A binder for this site on the phosphocarrier protein HPr from Bacillota has to cover an exposed patch of methionine, isoleucine and alanine while accommodating the charged and polar groups around it. Burying the patch is favorable, but polar groups that lose their water need new partners.

Target sequence: MIKKELKITNDMGLHARPAAIFIQHANKYKSNILISKENSTVNAKSIMGVMALSVGNGDEIVLKADGEDEKEAMDDLMNLLEEGLAKLS

Starting minibinder, 91 residues: SKKEQEEFKALFIEILKPGSRAAIAQDFKDFRKDHLPKLGADAKRKAKVILNKHEAVLNNDSLPYDERIERLAQLFVDLTMVLQADLASRQ

In silico complex, binder last:
Amino acid sequence: MIKKELKITNDMGLHARPAAIFIQHANKYKSNILISKENSTVNAKSIMGVMALSVGNGDEIVLKADGEDEKEAMDDLMNLLEEGLAKLS
Amino acid sequence: SKKEQEEFKALFIEILKPGSRAAIAQDFKDFRKDHLPKLGADAKRKAKVILNKHEAVLNNDSLPYDERIERLAQLFVDLTMVLQADLASRQ
Repeated sequence: MIKKELKITNDMGLHARPAAIFIQHANKYKSNILISKENSTVNAKSIMGVMALSVGNGDEIVLKADGEDEKEAMDDLMNLLEEGLAKLS
Repeated sequence: SKKEQEEFKALFIEILKPGSRAAIAQDFKDFRKDHLPKLGADAKRKAKVILNKHEAVLNNDSLPYDERIERLAQLFVDLTMVLQADLASRQ
């Protein structure tokens, strides 16, 4: 199991298109992937869950990956959250 | 924003293609239990209508696979709009 924390710095956060891209990447992996904001935790592969989490600019989140491809999943998702979503408001 | 909605729809289609009917149904159950009660009254009402339509489409064995995926993707776009409006109303 790998756990990482980060602060969301892109203007849109995980809303709409950024969230859809994040979920698409999460669904590539067999690992169980959880994303948390404050006291709410959802399955990162859940379209409705991630949308409902309402992650915005400046929010701190925790990402957990647990499975045979947990390293690949964490690396991909962290890179996406840190660099791939930095654009747009 | 019509162009953006078509882009979202395409992304949801790609997410839904590898998904199983059971996994999609579980996503609905989780949303109804964990997230639906937290919405404002207007958003909750709209989300319930969308969720009922989505469930009917998901369980309609008479629909061709491609058409079922298309309809599900559109309903996810619709739900996203409801959730975004609810978020905006809290600011």

In the starting design, binder helix 1 lay across target Ala16, Ala20 and Ile47, while helices 2, 3 and 4 surrounded target Met48. All structures and binding effects were computed with a structure prediction model, not measured. Each trial was compared with its parent, the best design up to that point.

## Trial 1: D27Y and F76Y

Binder Asp27 hydrogen-bonded to target Ser46 and touched Met48, while binder Phe76 covered target Ile47 and Met48. Changing both to tyrosine was predicted to weaken binding greatly. No reliable pose emerged, though the added bulk may have crowded target Met48.

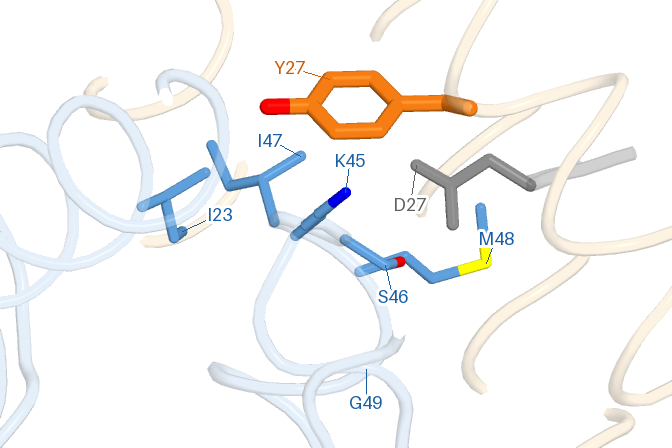
D27Y near target Ser46, Ile47 and Met48, with the old side chain gray, the new one orange and target residues blue. These views use one predicted model apiece and draw its polar contacts as dashes; only those that persist from model to model count as bonds in the text.

## Trial 2: L51K and Q84H

Binder Leu51 rested against target Met48, and binder Gln84 grazed target His15 and Ala16. The variant was inferior by the score and could not be placed with confidence. A lysine charge beside the nonpolar patch is a plausible cause, but neither mutation was tested alone.

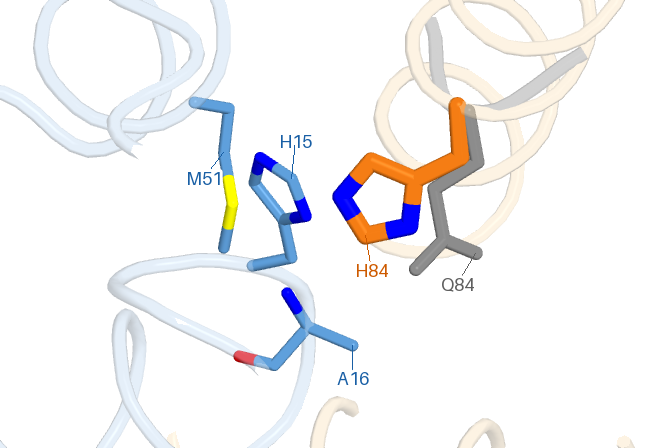
Q84H near target His15, Ala16 and Met51, with the variant laid onto the parent's pose.

## Trial 3: F31T and R90L

Binder Phe31 covered target Met48 and Ala52, whereas binder Arg90 scarcely reached target Ser54. This pair was expected to give a weaker binder. Its pose was uncertain, but threonine probably could not replace the ring's broad surface.

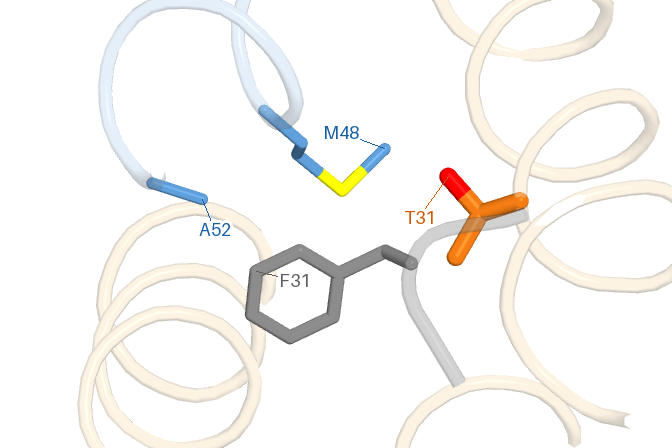
F31T beside target Met48 and Ala52.

## Trial 4: T80M

Binder Thr80 made only glancing contact with target Ala16 and Met51. Methionine left predicted binding about the same and was not kept. It packed against both residues, so closer contact here brought no evident benefit.

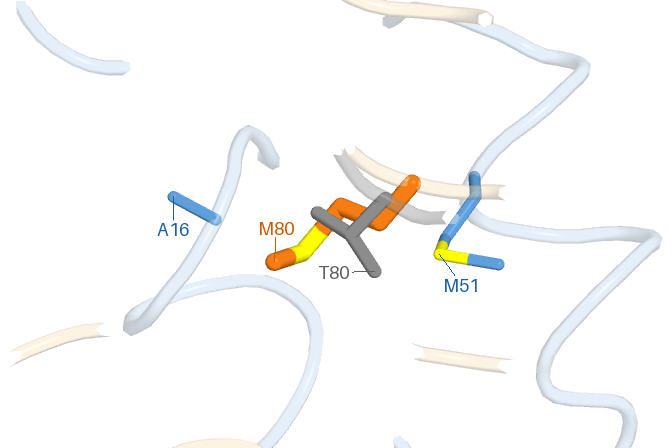
T80M beside target Ala16 and Met51.

## Trial 5: F31G and Q84S

These mutations removed the binder's Phe31 ring from target Met48 and Ala52 and shortened binder Gln84, near target His15 and Ala16. They were predicted to weaken binding sharply, and no dependable pose resulted. Glycine may have both left a cavity and loosened helix 2, although the serine could have contributed.

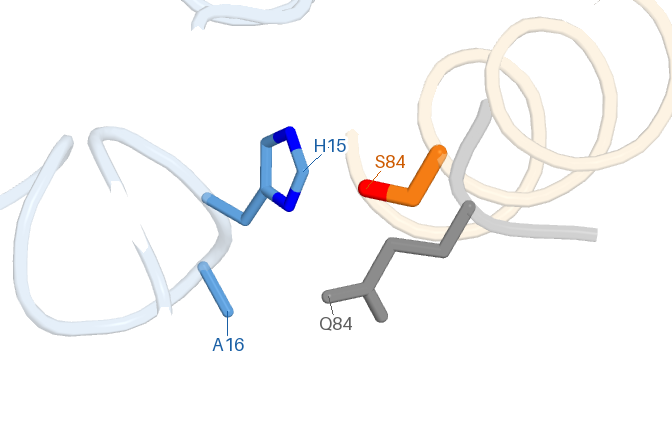
Q84S near target His15 and Ala16, with the variant superposed on the parent's pose.

## Trial 6: I15K and F76W

Binder Ile15 nestled among target Ala20, Ile23, Gln24 and Ile47, and binder Phe76 met target Ile47 and Met48. The variant was far inferior by the score. Without a trustworthy pose, a buried lysine charge and an oversized tryptophan both remain possible explanations.

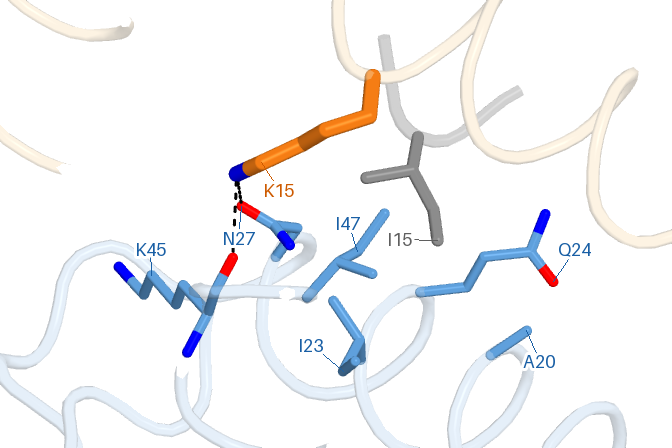
I15K among target Ala20, Ile23, Gln24 and Ile47.

## Trial 7: L11F and H35E

Binder Leu11 and His35 leaned on target Ala20 and Ala52, respectively. Replacing them was predicted to weaken binding. The pose was unresolved, but the close approach that alanines permit may leave little room for a larger ring or a hydrated carboxylate.

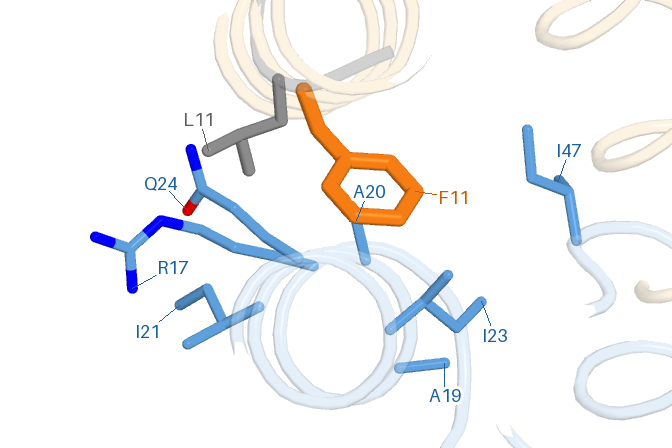
L11F near target Arg17, Ala20 and Ile21, with the variant laid onto the parent's pose.

## Trial 8: F28P

Binder Phe28, in helix 2, touched target Met48. Proline was about level by the score and was not adopted. It kept that contact, and binder Asp27 gained a hydrogen bond to the target Met48 backbone. The aromatic ring appeared dispensable.

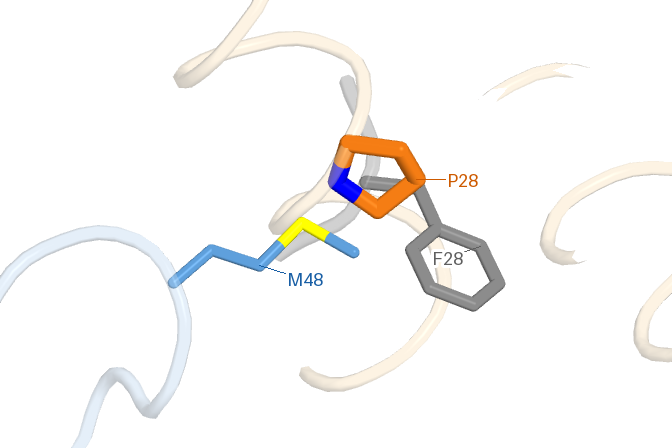
F28P beside target Met48.

## Trial 9: G19R and F76L

Binder Gly19, in a loop, had no steady partner, while binder Phe76 lay on target Ile47 and Met48. The pair was predicted to strengthen binding, and the variant became the parent.

The new Arg19 hydrogen-bonded to the backbone of target Lys45 and touched Ile47. Leu76 kept the ring's partners, though binder Leu51 lost contact with target Met48. The added hydrogen bond, an easier fit for leucine, or both may explain the gain.

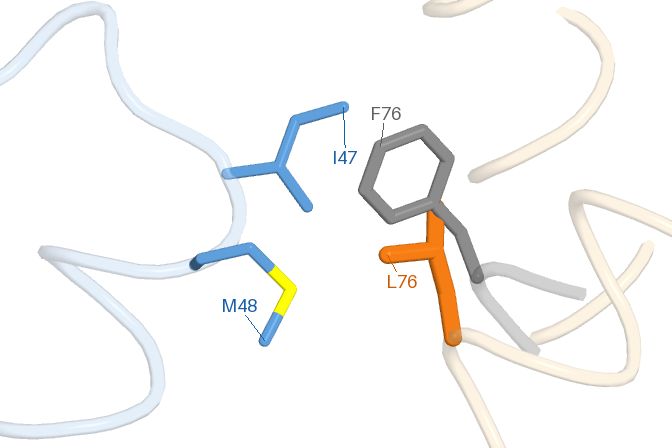
F76L beside target Ile47 and Met48.

## Trial 10: P18M

Binder Pro18, at the end of helix 1, made no lasting target contact. The methionine variant was expected to be a much stronger binder and was carried forward.

Met18 lay against target Asn27 and Lys28. Binder Arg19 shifted from target Ile47 to pack along Lys45 and Asn27, hydrogen-bonding to the latter. Binder Leu11 lost contact with target Arg17, and binder Asp27 lost its hydrogen bond to target Ser46. Methionine probably extended the interface, and removing proline may have freed the backbone to position the arginine.

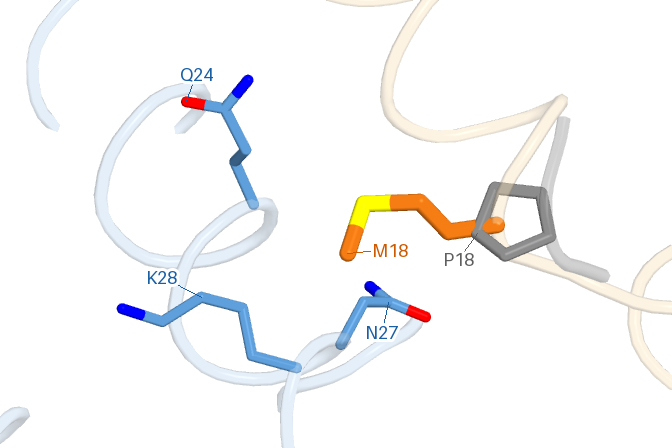
P18M near target Gln24, Asn27 and Lys28, with the old binder laid onto the new pose.

## Trial 11: F8N and L87M

Binder Phe8 covered target Ala16 and Arg17, and binder Leu87 met target Ser54. Predicted binding hardly changed, so the parent stayed. Asn8 only brushed the ring's partners while Met87 retained the serine contact, suggesting that the ring contributed little.

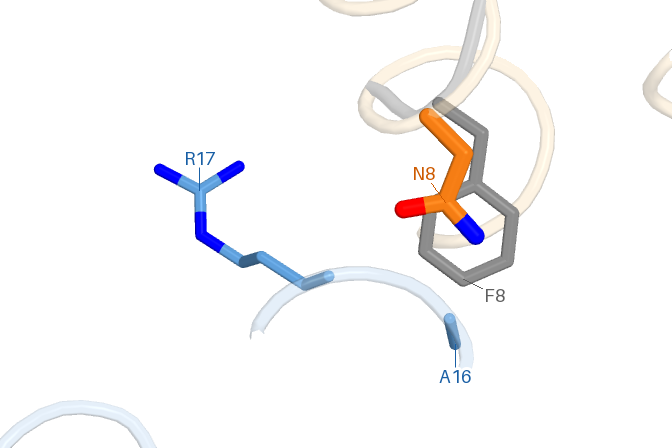
F8N beside target Ala16 and Arg17.

## Trial 12: I15F and K38E

Binder Ile15 sat between target Ala20, Ile23, Gln24 and Ile47, while binder Lys38 skimmed target Ser40. This variant was expected to be a much weaker binder and had no convincing pose. Phenylalanine may have been too large for the isoleucine's niche, though the charge reversal could also have mattered.

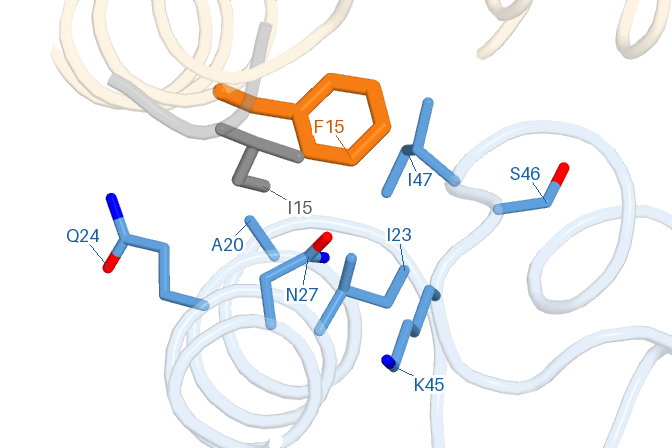
I15F among target Ala20, Ile23, Gln24 and Ile47.

## Trial 13: F28S and L87H

Binder Phe28 contacted target Met48, and binder Leu87 contacted target Ser54. The variant was superior by the score, and both mutations were kept. The new residues held the same partners, and binder Thr80 settled against target Met51. Less bulk at 28 may have eased the fit, and histidine may suit the polar rim, but their effects were not separated.

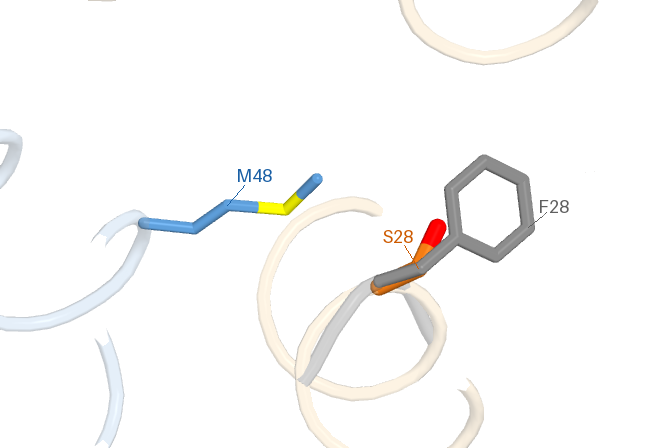
F28S beside target Met48.

## Trial 14: F8Q and L76I

Binder Phe8 lay over target Ala16 and Arg17, and binder Leu76 over target Ile47 and Met48. The result was comparable by the score, leaving the parent in place. Gln8 retained only target Ala16, and Ile76 only target Ile47, so both positions seemed to tolerate some lost packing.

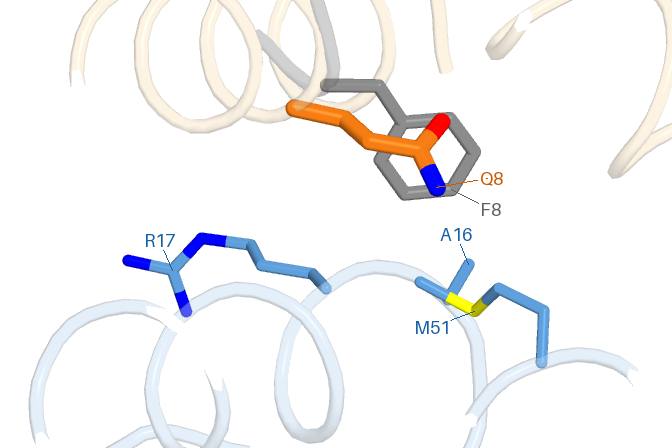
F8Q near target Ala16, Arg17 and Met51.

## Trial 15: M18S and S28P

Binder Met18 reached target Asn27 and Lys28, and binder Ser28 touched target Met48. These mutations were predicted to weaken binding.

Ser18 barely reached target Asn27, while Pro28 stayed on target Met48. Binder Asp27 gained contacts with target Ser46 and Met48, but binder Thr80 left target Met51. Losing methionine's reach is the likelier cause, since proline at 28 had been neutral, albeit against phenylalanine in an earlier parent.

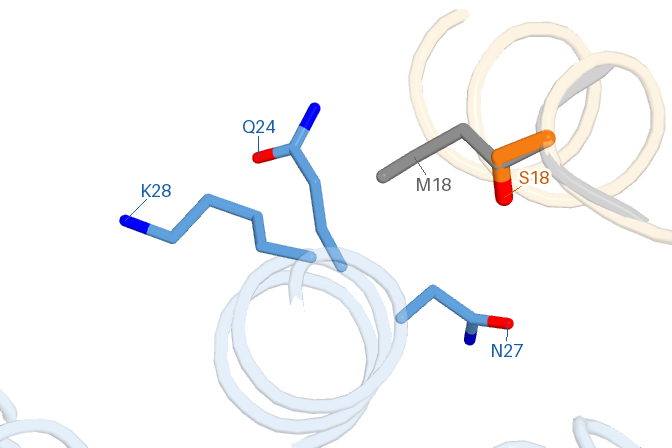
M18S near target Gln24, Asn27 and Lys28.

## Trial 16: H35S and T80D

Binder His35 rested on target Ala52, and binder Thr80 on target Met51. Expected binding was essentially unchanged, and neither mutation was kept. Ser35 grazed the alanine and Asp80 held the methionine contact. New packing of binder Leu11 on target Arg17 and binder Leu79 on target Met51 may have offset any loss.

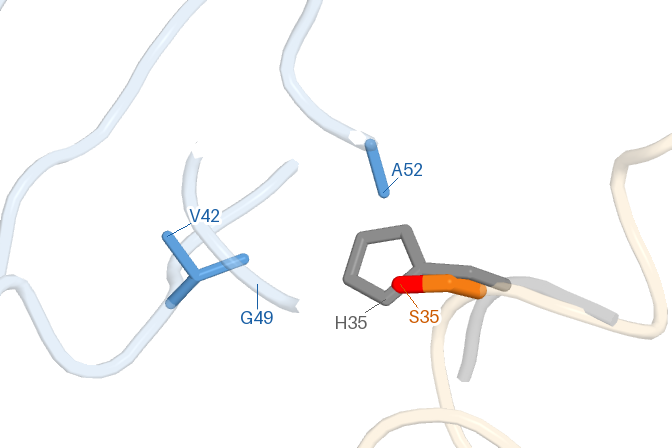
H35S near target Val42, Gly49 and Ala52.

## Trial 17: R19M

Binder Arg19 lay along target Asn27 and Lys45, hydrogen-bonding to the former and to the latter's backbone. Methionine was inferior by the score.

Met19 made neither bond and moved onto target Ile47. Binder Asp27 gained hydrogen bonds around target Ser46, but binder Phe12, Lys38 and Thr80 lost contacts with target Ala20, Ser40 and Met51, respectively. This single mutation suggests that arginine's polar tip anchored the loop in a way that nonpolar packing could not.

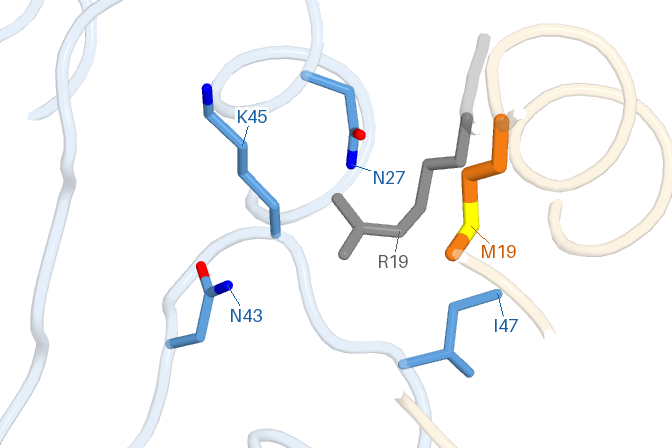
R19M near target Asn27, Lys45 and Ile47.

## The best design and what the target favors

The best design came from trial 13 and carried P18M, G19R, F28S, F76L and L87H. It was predicted to bind far more strongly than the start, with a confidently modelled interface.

Final sequence: SKKEQEEFKALFIEILKMRSRAAIAQDSKDFRKDHLPKLGADAKRKAKVILNKHEAVLNNDSLPYDERIERLAQLLVDLTMVLQADHASRQ

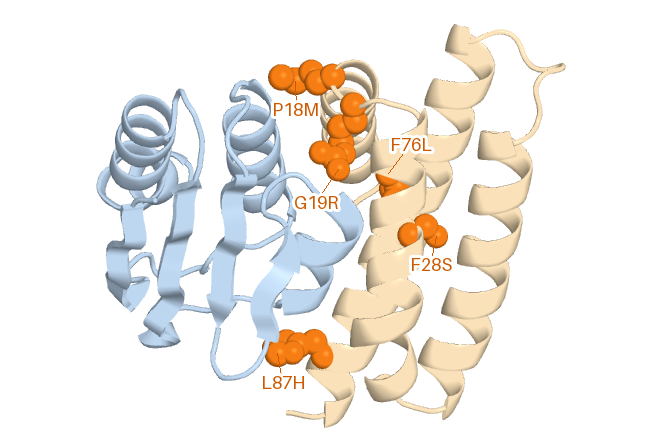
The final complex, with the target pale blue, the binder pale orange and side chains that differ from the start as orange spheres.

The predictions favor a closely fitted nonpolar center, with binder Phe12, Ile15, Phe31, Leu76, Leu79 and Leu83 covering target Ile47, Met48, Met51 and the neighboring alanines. At the rim, they favor a long, flexible side chain at binder position 18 against target Asn27 and Lys28, and a hydrogen-bond donor such as arginine at 19 for target Asn27 and the Lys45 backbone. These two preferences rest on single mutations, whereas the small Ser28 and polar His87 were favored as a pair. Binder positions 8 and 80 were permissive.

The predictions argue against proline at 18 or methionine at 19. More tentatively, because the mutations came in pairs, they disfavor charge or aromatic bulk at 15, lysine at 51, small residues at 31, and tyrosine or tryptophan at 76.